# A nanobody against a Thalassobacter STAS/SEC14 domain-containing protein

The target, a STAS/SEC14 domain-containing protein from Thalassobacter: MAIKYHEHATQPVFEIEVAGKITQADMDSVLPRLEAFLQRHGKVRMVEVIPTFEGFELSTIWEGIKFDVAHIRDIDRVAVVTDVGWIGGLTRALCRVSPLEIRVFDMADLEAARAWVEAP

The starting nanobody, numbered sequentially along its chain: QVQLVESGGGLVQTGDSLRLSCAASGRTSNTYLSGWFRQAPGKERELVAAIIVDSGEAYYADFAKGRFTISRDNAKNMLYLRMSSLKPEDTAVYYCAAMVVRRDGDDYSATDYWGQGTQVTVSS

A model of the two together, with the target as the first chain:
């Protein structure tokens, strides 16, 4: 499975790790849990961890962006954690169509990313 | 509200080059991402290449790197895919796609628009 999902214990923070090719089955496994999390908290923050980009993940990013846009009002802060340079370009383009606060962190700064999304 | 029309497909031989074109019309001003997908018989549709409309930055599937080039002429609302060093495994229907992001009140949406597809067949 190319998506790992978890919720932070005490903060309304949703964290996913994306690795490899994401399938429809991966999306079907995560969406209900995210929707339940959103319903419980209303407004949430997200950490998206992309440690590598391999194979044909580009189509997965296309669908991922659509998902993010559809839920933009439910998310007020996103940390994108990745050493994959072109993801920064896609992230900046999304910032132009979105009011949410997005920052990109290197993989070495994962803990700083988590602290940032949890900060008031 | 976006119409996409592909052209330029056809039958070619291994090693040939081919340029696909996609004309976009309608309400294109909020297009965020444009791209080419392909689907071979019995296979899932897969992204070939994508381009961010605003920056012009392009991204490629591994099989396309070094052989295919995506480009966009924003003034003409044209998207191109130049394919070189074609192989029989590149045989597929190629689709132009656009992701349009809109704000509707306080909500945002992303909608994909698709062309009809153009057949590319590469003979050995």
């Amino acid at each position: 499975m190319a998506i790992k999902y978890h919720e932070h214990a005490t903060q309304p923070v949703f964290e996913i790790e994306v690795a490899g090719k994401i399938t429809q089955a991966d999306m079907d496994s995560v969406l209900p849990r995210l929707e339940a999390f959103l319903q419980r908290h209303g407004k949430v923050r997200m950490v998206e961890v992309i440690p590598t980009f391999e194979g044909f993940e580009l189509s997965t990013i296309w669908e991922g962006i659509k998902f993010d846009v559809a839920h933009i009002r439910d998310i007020d802060r996103v940390a994108v954690v990745t050493d994959v340079g072109w993801i920064g370009g896609l992230t900046r383009a999304l910032c132009r169509v979105s009011p949410l606060e997005i920052r990109v962190f290197d993989m070495a700064d994962l803990e700083a990313a988590r602290a940032w999304v949890e900060a008031p | 509200q976006v119409q996409l029309v592909e052209s330029g497909g056809g039958l070619v031989q291994t090693g040939d080059s081919l340029r696909l074109s996609c004309a976009a019309s309608g309400r294109t001003s909020n297009t965020y991402l444009s791209g080419w997908f392909r689907q071979a018989p019995g296979k899932e549709r897969e992204l070939v290449a994508a381009i961010i409309v605003d920056s012009g930055e392009a991204y490629y599937a591994d099989f396309a790197k070094g052989r295919f080039t995506i480009s966009r002429d924003n003034a003409k609302n044209m998207l191109y895919l130049r394919m070189s060093s074609l192989k029989p495994e590149d045989t597929a229907v190629y689709y132009c796609a656009a992701m349009v992001v809109r704000r509707d009140g306080d909500d945002y949406s992303a909608t994909d628009y698709w062309g009809q597809g153009t057949q590319v067949t590469v003979s050995s």

All structures and binding outcomes here were computed, and none was measured experimentally.

## CDR3 and the helix bearing target W62

The first candidate, M99W in the binder's CDR3, was predicted to compromise affinity. The methionine had rested against target W62, I65 and K66. Tryptophan gave no reliable pose, so its rigid ring may have been hard to accommodate in this setting.

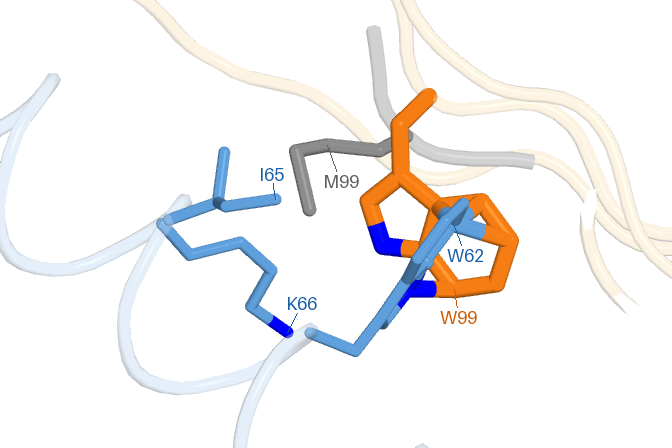
M99W beside target W62, I65 and K66, with the old side chain gray, the new one orange and the target's residues blue. Here and below, any dashes link polar atoms that lie close in one sampled model; the description keeps to bonds found in a majority of the models.

For A110T, also in CDR3, computed binding was essentially unaltered. Threonine touched target K66 and V69 just as alanine had, suggesting room for a slightly larger side chain but no reward for it.

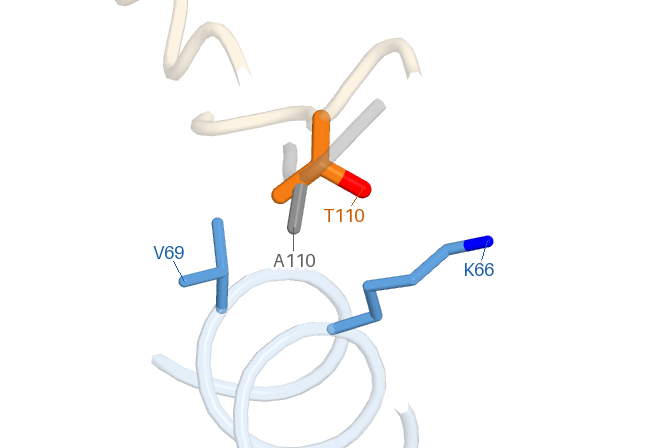
A110T with target K66 and V69.

The CDR3 swap Y108K brought no real change in predicted affinity. Tyrosine had packed against target I72 and P99, whereas lysine only grazed V69 and A70, and binder Y32 and I52 lost some contacts too. These losses did not explain the even result.

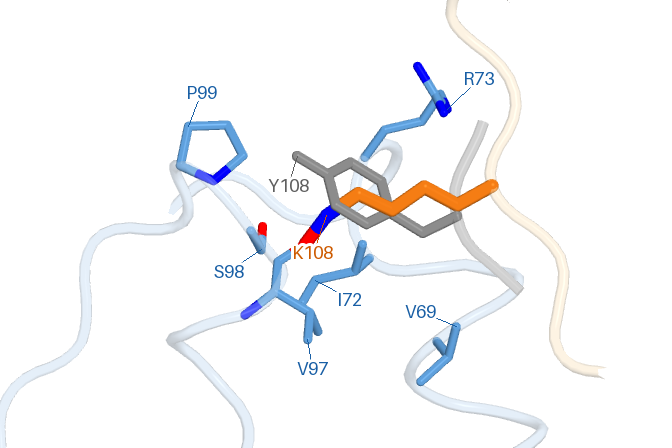
Y108K with target V69, I72, R73 and P99.

Next door, D107S was predicted to be on par with the current lead, still the starting nanobody. Serine could not reproduce the aspartate's salt bridge to target R73, but its pose was uncertain, so this was weak evidence that the bridge was dispensable.

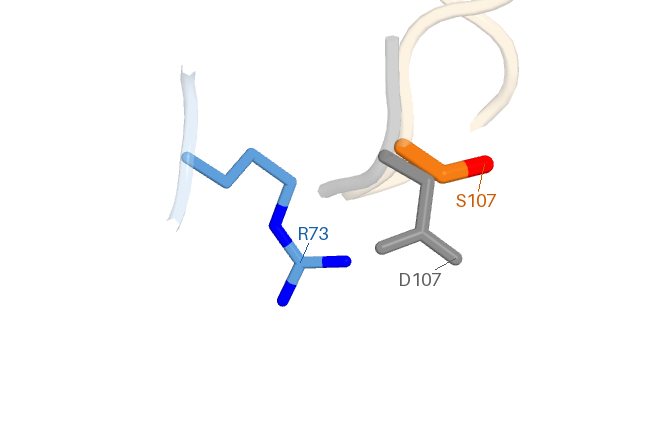
D107S with target R73.

## CDR1 and the hydrophobic surface around target L94

Introducing Y32F in CDR1 improved predicted binding. Tyrosine had contacted target I65, A93 and L94 and hydrogen-bonded to the backbone of L90 and L94. Phenylalanine gave up those bonds but extended the packing to target L90 and V97, although binder V101 lost touch with target V69. This greasy patch apparently suited a plain ring better, and Y32F became the current lead.

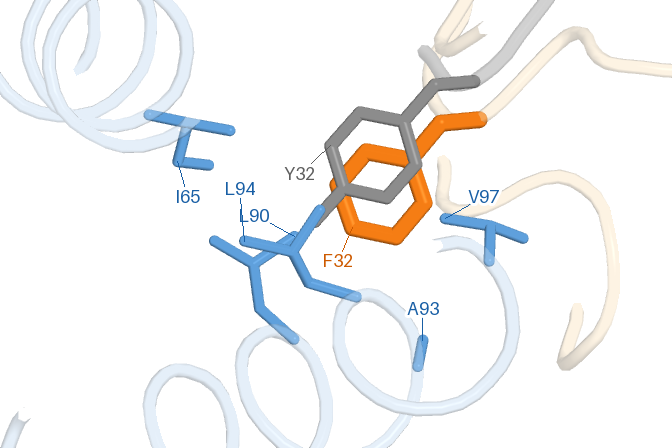
Y32F among target I65, L90, A93, L94 and V97.

## CDR3 around target W62 and K66

Predicted affinity was severely compromised by D112Y in CDR3. Aspartate had packed against target W62 and K66, hydrogen-bonding to the former and forming a salt bridge with the latter, despite the like charge of E63 nearby. Tyrosine yielded no dependable pose, perhaps because its ring was too bulky here.

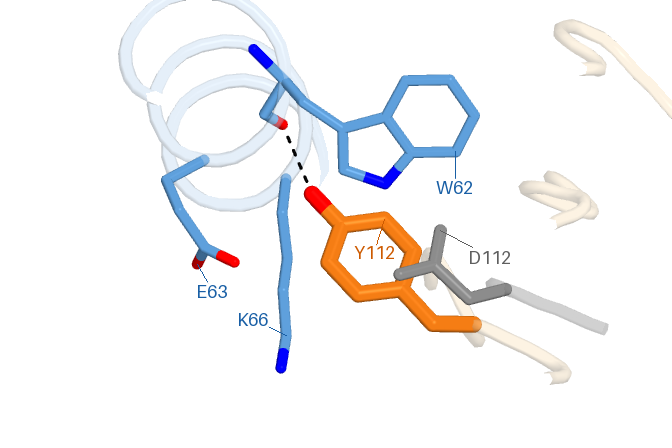
D112Y near target W62, E63 and K66.

For A110M, the computation gave weaker binding. Methionine kept alanine's contact with target V69 but traded K66 for I65. Given that threonine had been tolerated, the longer chain probably exceeded what fitted comfortably against this helix.

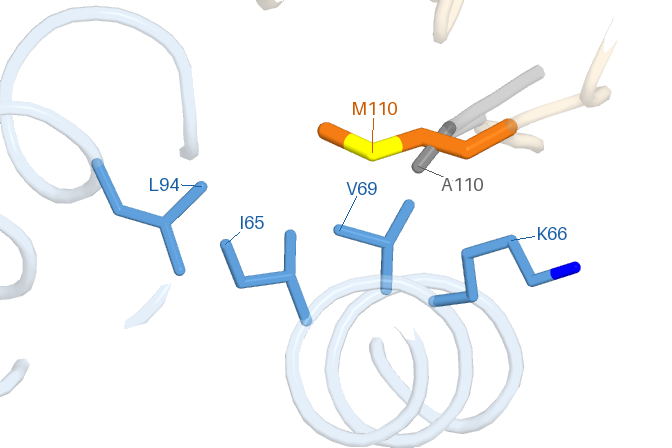
A110M with target I65, K66, V69 and L94.

M99W, now made alongside Y32F, produced a large gain in predicted affinity. The pose shifted, and where methionine had met target W62, I65 and K66, tryptophan lay against L58 and W62. Binder L33 moved from target W62 to L58 and W86, and binder L47 reached target G55. Binder F32 lost target I65, and binder F37 lost target W62.

Only Y32F distinguished this candidate from the earlier M99W, so tryptophan's benefit depended on it. Perhaps removing the tyrosine's backbone hydrogen bonds let the nanobody settle into a position that suited the larger ring. The current lead now carried both swaps.

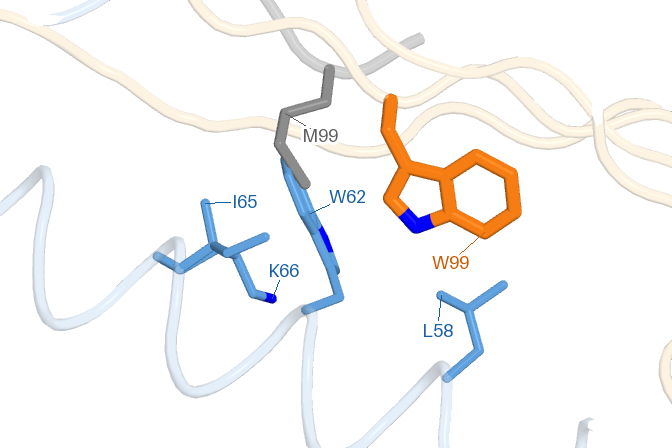
M99W with target L58, W62, I65 and K66.

A110D was predicted to bind far more loosely than this lead. Alanine had by now been nestled against target W62, K66 and V69, whereas aspartate made no consistent target contact and the nanobody adopted a different pose. A carboxylate was probably costly to bury there, even with a lysine nearby.

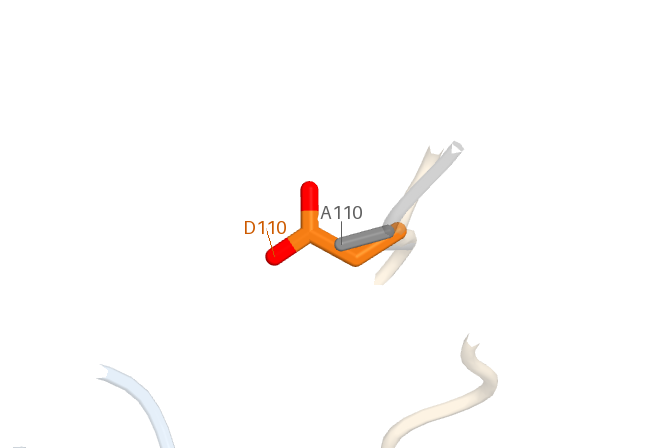
A110D, with the old binder laid onto the new pose and no target residue close enough to be drawn.

## CDR2, CDR1 and the helix bearing target W86

Putting I52R into CDR2 caused a steep decline in modelled binding. Isoleucine had covered target W86, G89 and L90, while arginine touched only G89 and hydrogen-bonded to its backbone. Binder E57, V101 and D106 also lost contacts, with target W86, V97 and R73 respectively. The new bond seemed poor compensation for the hydrophobic packing.

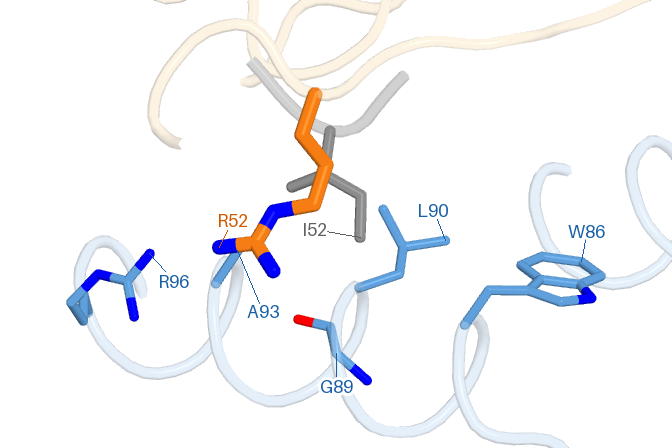
I52R with target W86, G89, L90, A93 and R96.

Expected affinity suffered badly with L33P in CDR1. Leucine had spanned target L58, W86 and L90, and proline left no trustworthy pose. Being shorter and lacking a backbone NH, proline could have both thinned the packing and distorted the loop.

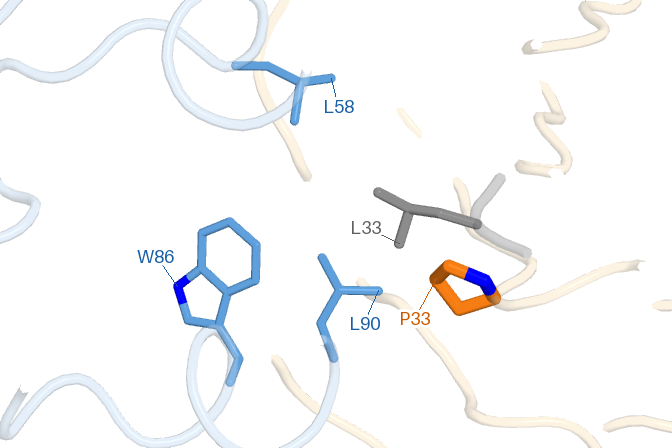
L33P with target L58, W86 and L90.

## CDR3 facing target W62

Computed binding was about the same with D112T. Threonine kept the hydrogen bond to target W62 but lost aspartate's packing against that ring and its salt bridge to K66. A negative charge therefore seemed unnecessary here, though the swap was not carried forward.

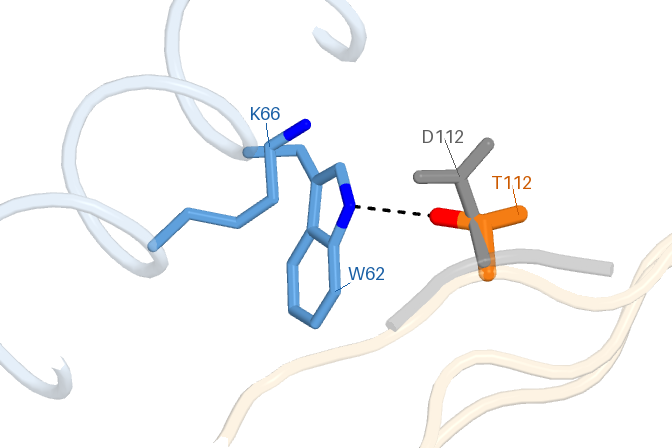
D112T with target W62 and K66.

W99Y led to a large predicted loss of affinity. Tryptophan had contacted target L58 and W62, but tyrosine lay against W62, K66 and V69 in a shifted pose. Binder L33 abandoned target L58, W86 and L90 for W62, and binder F32 and F37 regained their former partners. This resembled the arrangement with methionine, suggesting that the lead's pose needed the larger indole rather than just any aromatic ring.

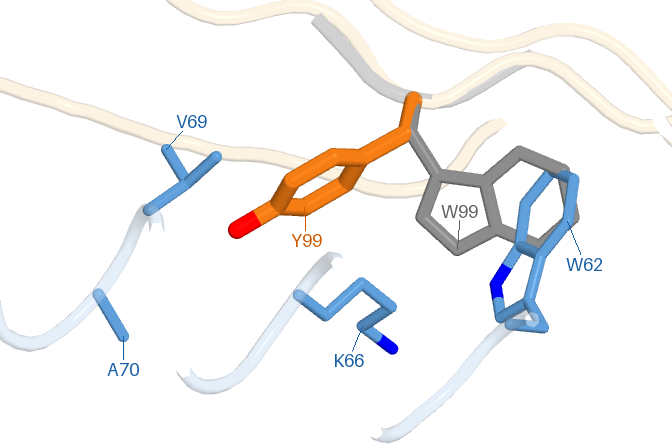
W99Y with target W62, K66, V69 and A70, the old binder laid onto the new pose.

A110L was modelled as a much looser binder than the current lead. Alanine's contacts with target W62, K66 and V69 gave way to an unresolved pose. Since leucine is hydrophobic, as methionine is, the limit here appeared to involve size and not only charge.

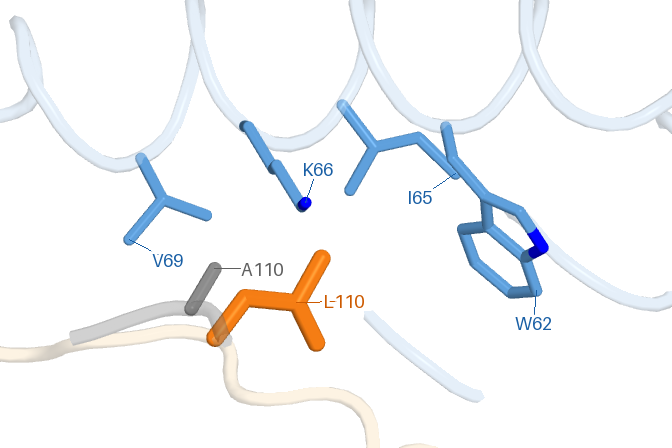
A110L with target W62, I65, K66 and V69.

## CDR2 near target G89

Introducing I52D sharply reduced predicted binding. Aspartate exchanged isoleucine's packing on target W86, G89 and L90 for a salt bridge to R96. The pose shifted, pulling binder L33 off target L58 and W86, while binder F37, L47 and Y59 found new partners. With both charges having fared poorly, nonpolar coverage looked like the job of binder position 52.

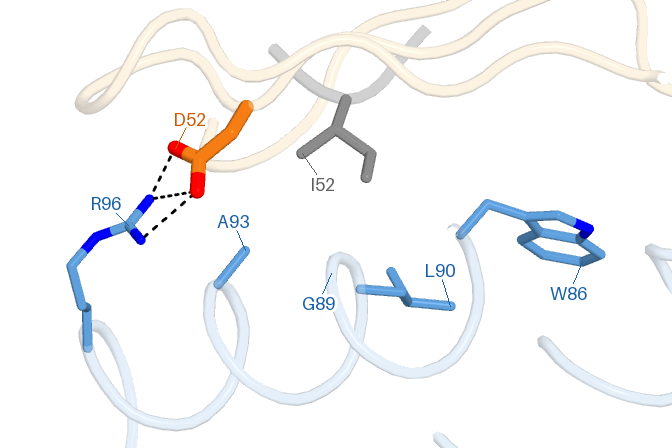
I52D with target W86, G89, L90, A93 and R96.

## CDR3 from target W62 to P99

Predicted affinity improved with D112Q. Glutamine kept the packing against target W62 but lost both the hydrogen bond to it and the salt bridge to K66. Binder V101 exchanged target W62 for V69, and binder L33 lost target L58. The contacts did not readily explain the gain, and removing the charge seemed insufficient, since threonine had done that without benefit. D112Q joined the current lead.

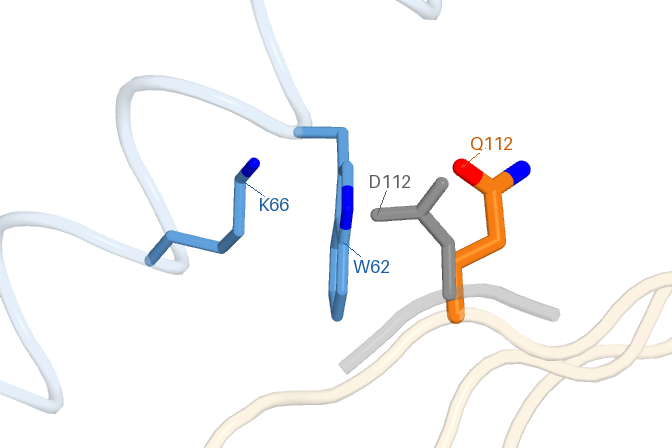
D112Q with target W62 and K66.

For Y108S, computed binding was far weaker. Tyrosine had lain against target I72 and P99, and serine gave no credible pose. Lysine had been tolerated in the starting nanobody, so either a long side chain could partly stand in for the ring, or the ring mattered more in the shifted pose.

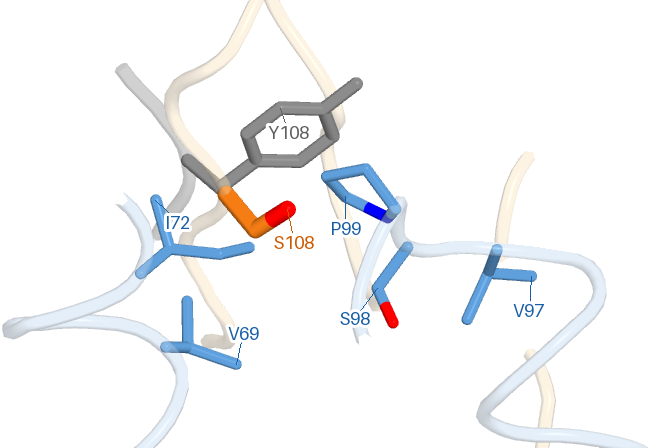
Y108S with target V69, I72, V97, S98 and P99, the variant laid onto the earlier design's pose.

## What this target wants from a binder

The best design combined Y32F, M99W and D112Q. It had a confidently modelled interface and was predicted to bind far better than the starting nanobody.

Its sequence: QVQLVESGGGLVQTGDSLRLSCAASGRTSNTFLSGWFRQAPGKERELVAAIIVDSGEAYYADFAKGRFTISRDNAKNMLYLRMSSLKPEDTAVYYCAAWVVRRDGDDYSATQYWGQGTQVTVSS

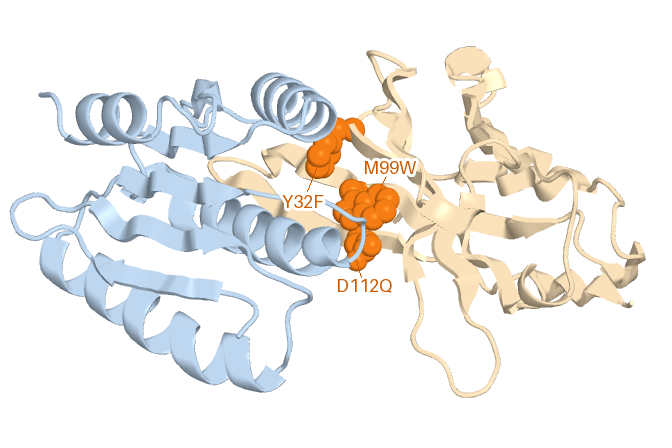
The whole final complex, with the target pale blue, the binder pale orange and the side chains that differ from the start as orange spheres.

The predictions favored hydrophobic coverage of the target's helices. At binder position 32 that meant phenylalanine, which ended up against target W62, L90, A93 and V97. At binder position 99 it meant tryptophan against target L58 and W62, but only with F32 present. They also favored keeping binder L33 and I52 over target W86 and L90, and binder Y108 against target I72 and P99.

Binder position 110 did best when small and uncharged, and glutamine was preferred at 112, beside target W62. Salt bridges from binder E44, D54 and D107 to target K21, R96 and R73, respectively, were present in the final model, but their value was not established.

On the binder, the predictions argued against either charge at 52, proline at 33, bulk or aspartate at 110, tyrosine at 99 or 112, and serine at 108. New polar bonds did not appear to repay lost hydrophobic packing, and a swap's predicted worth could reverse once another position had changed.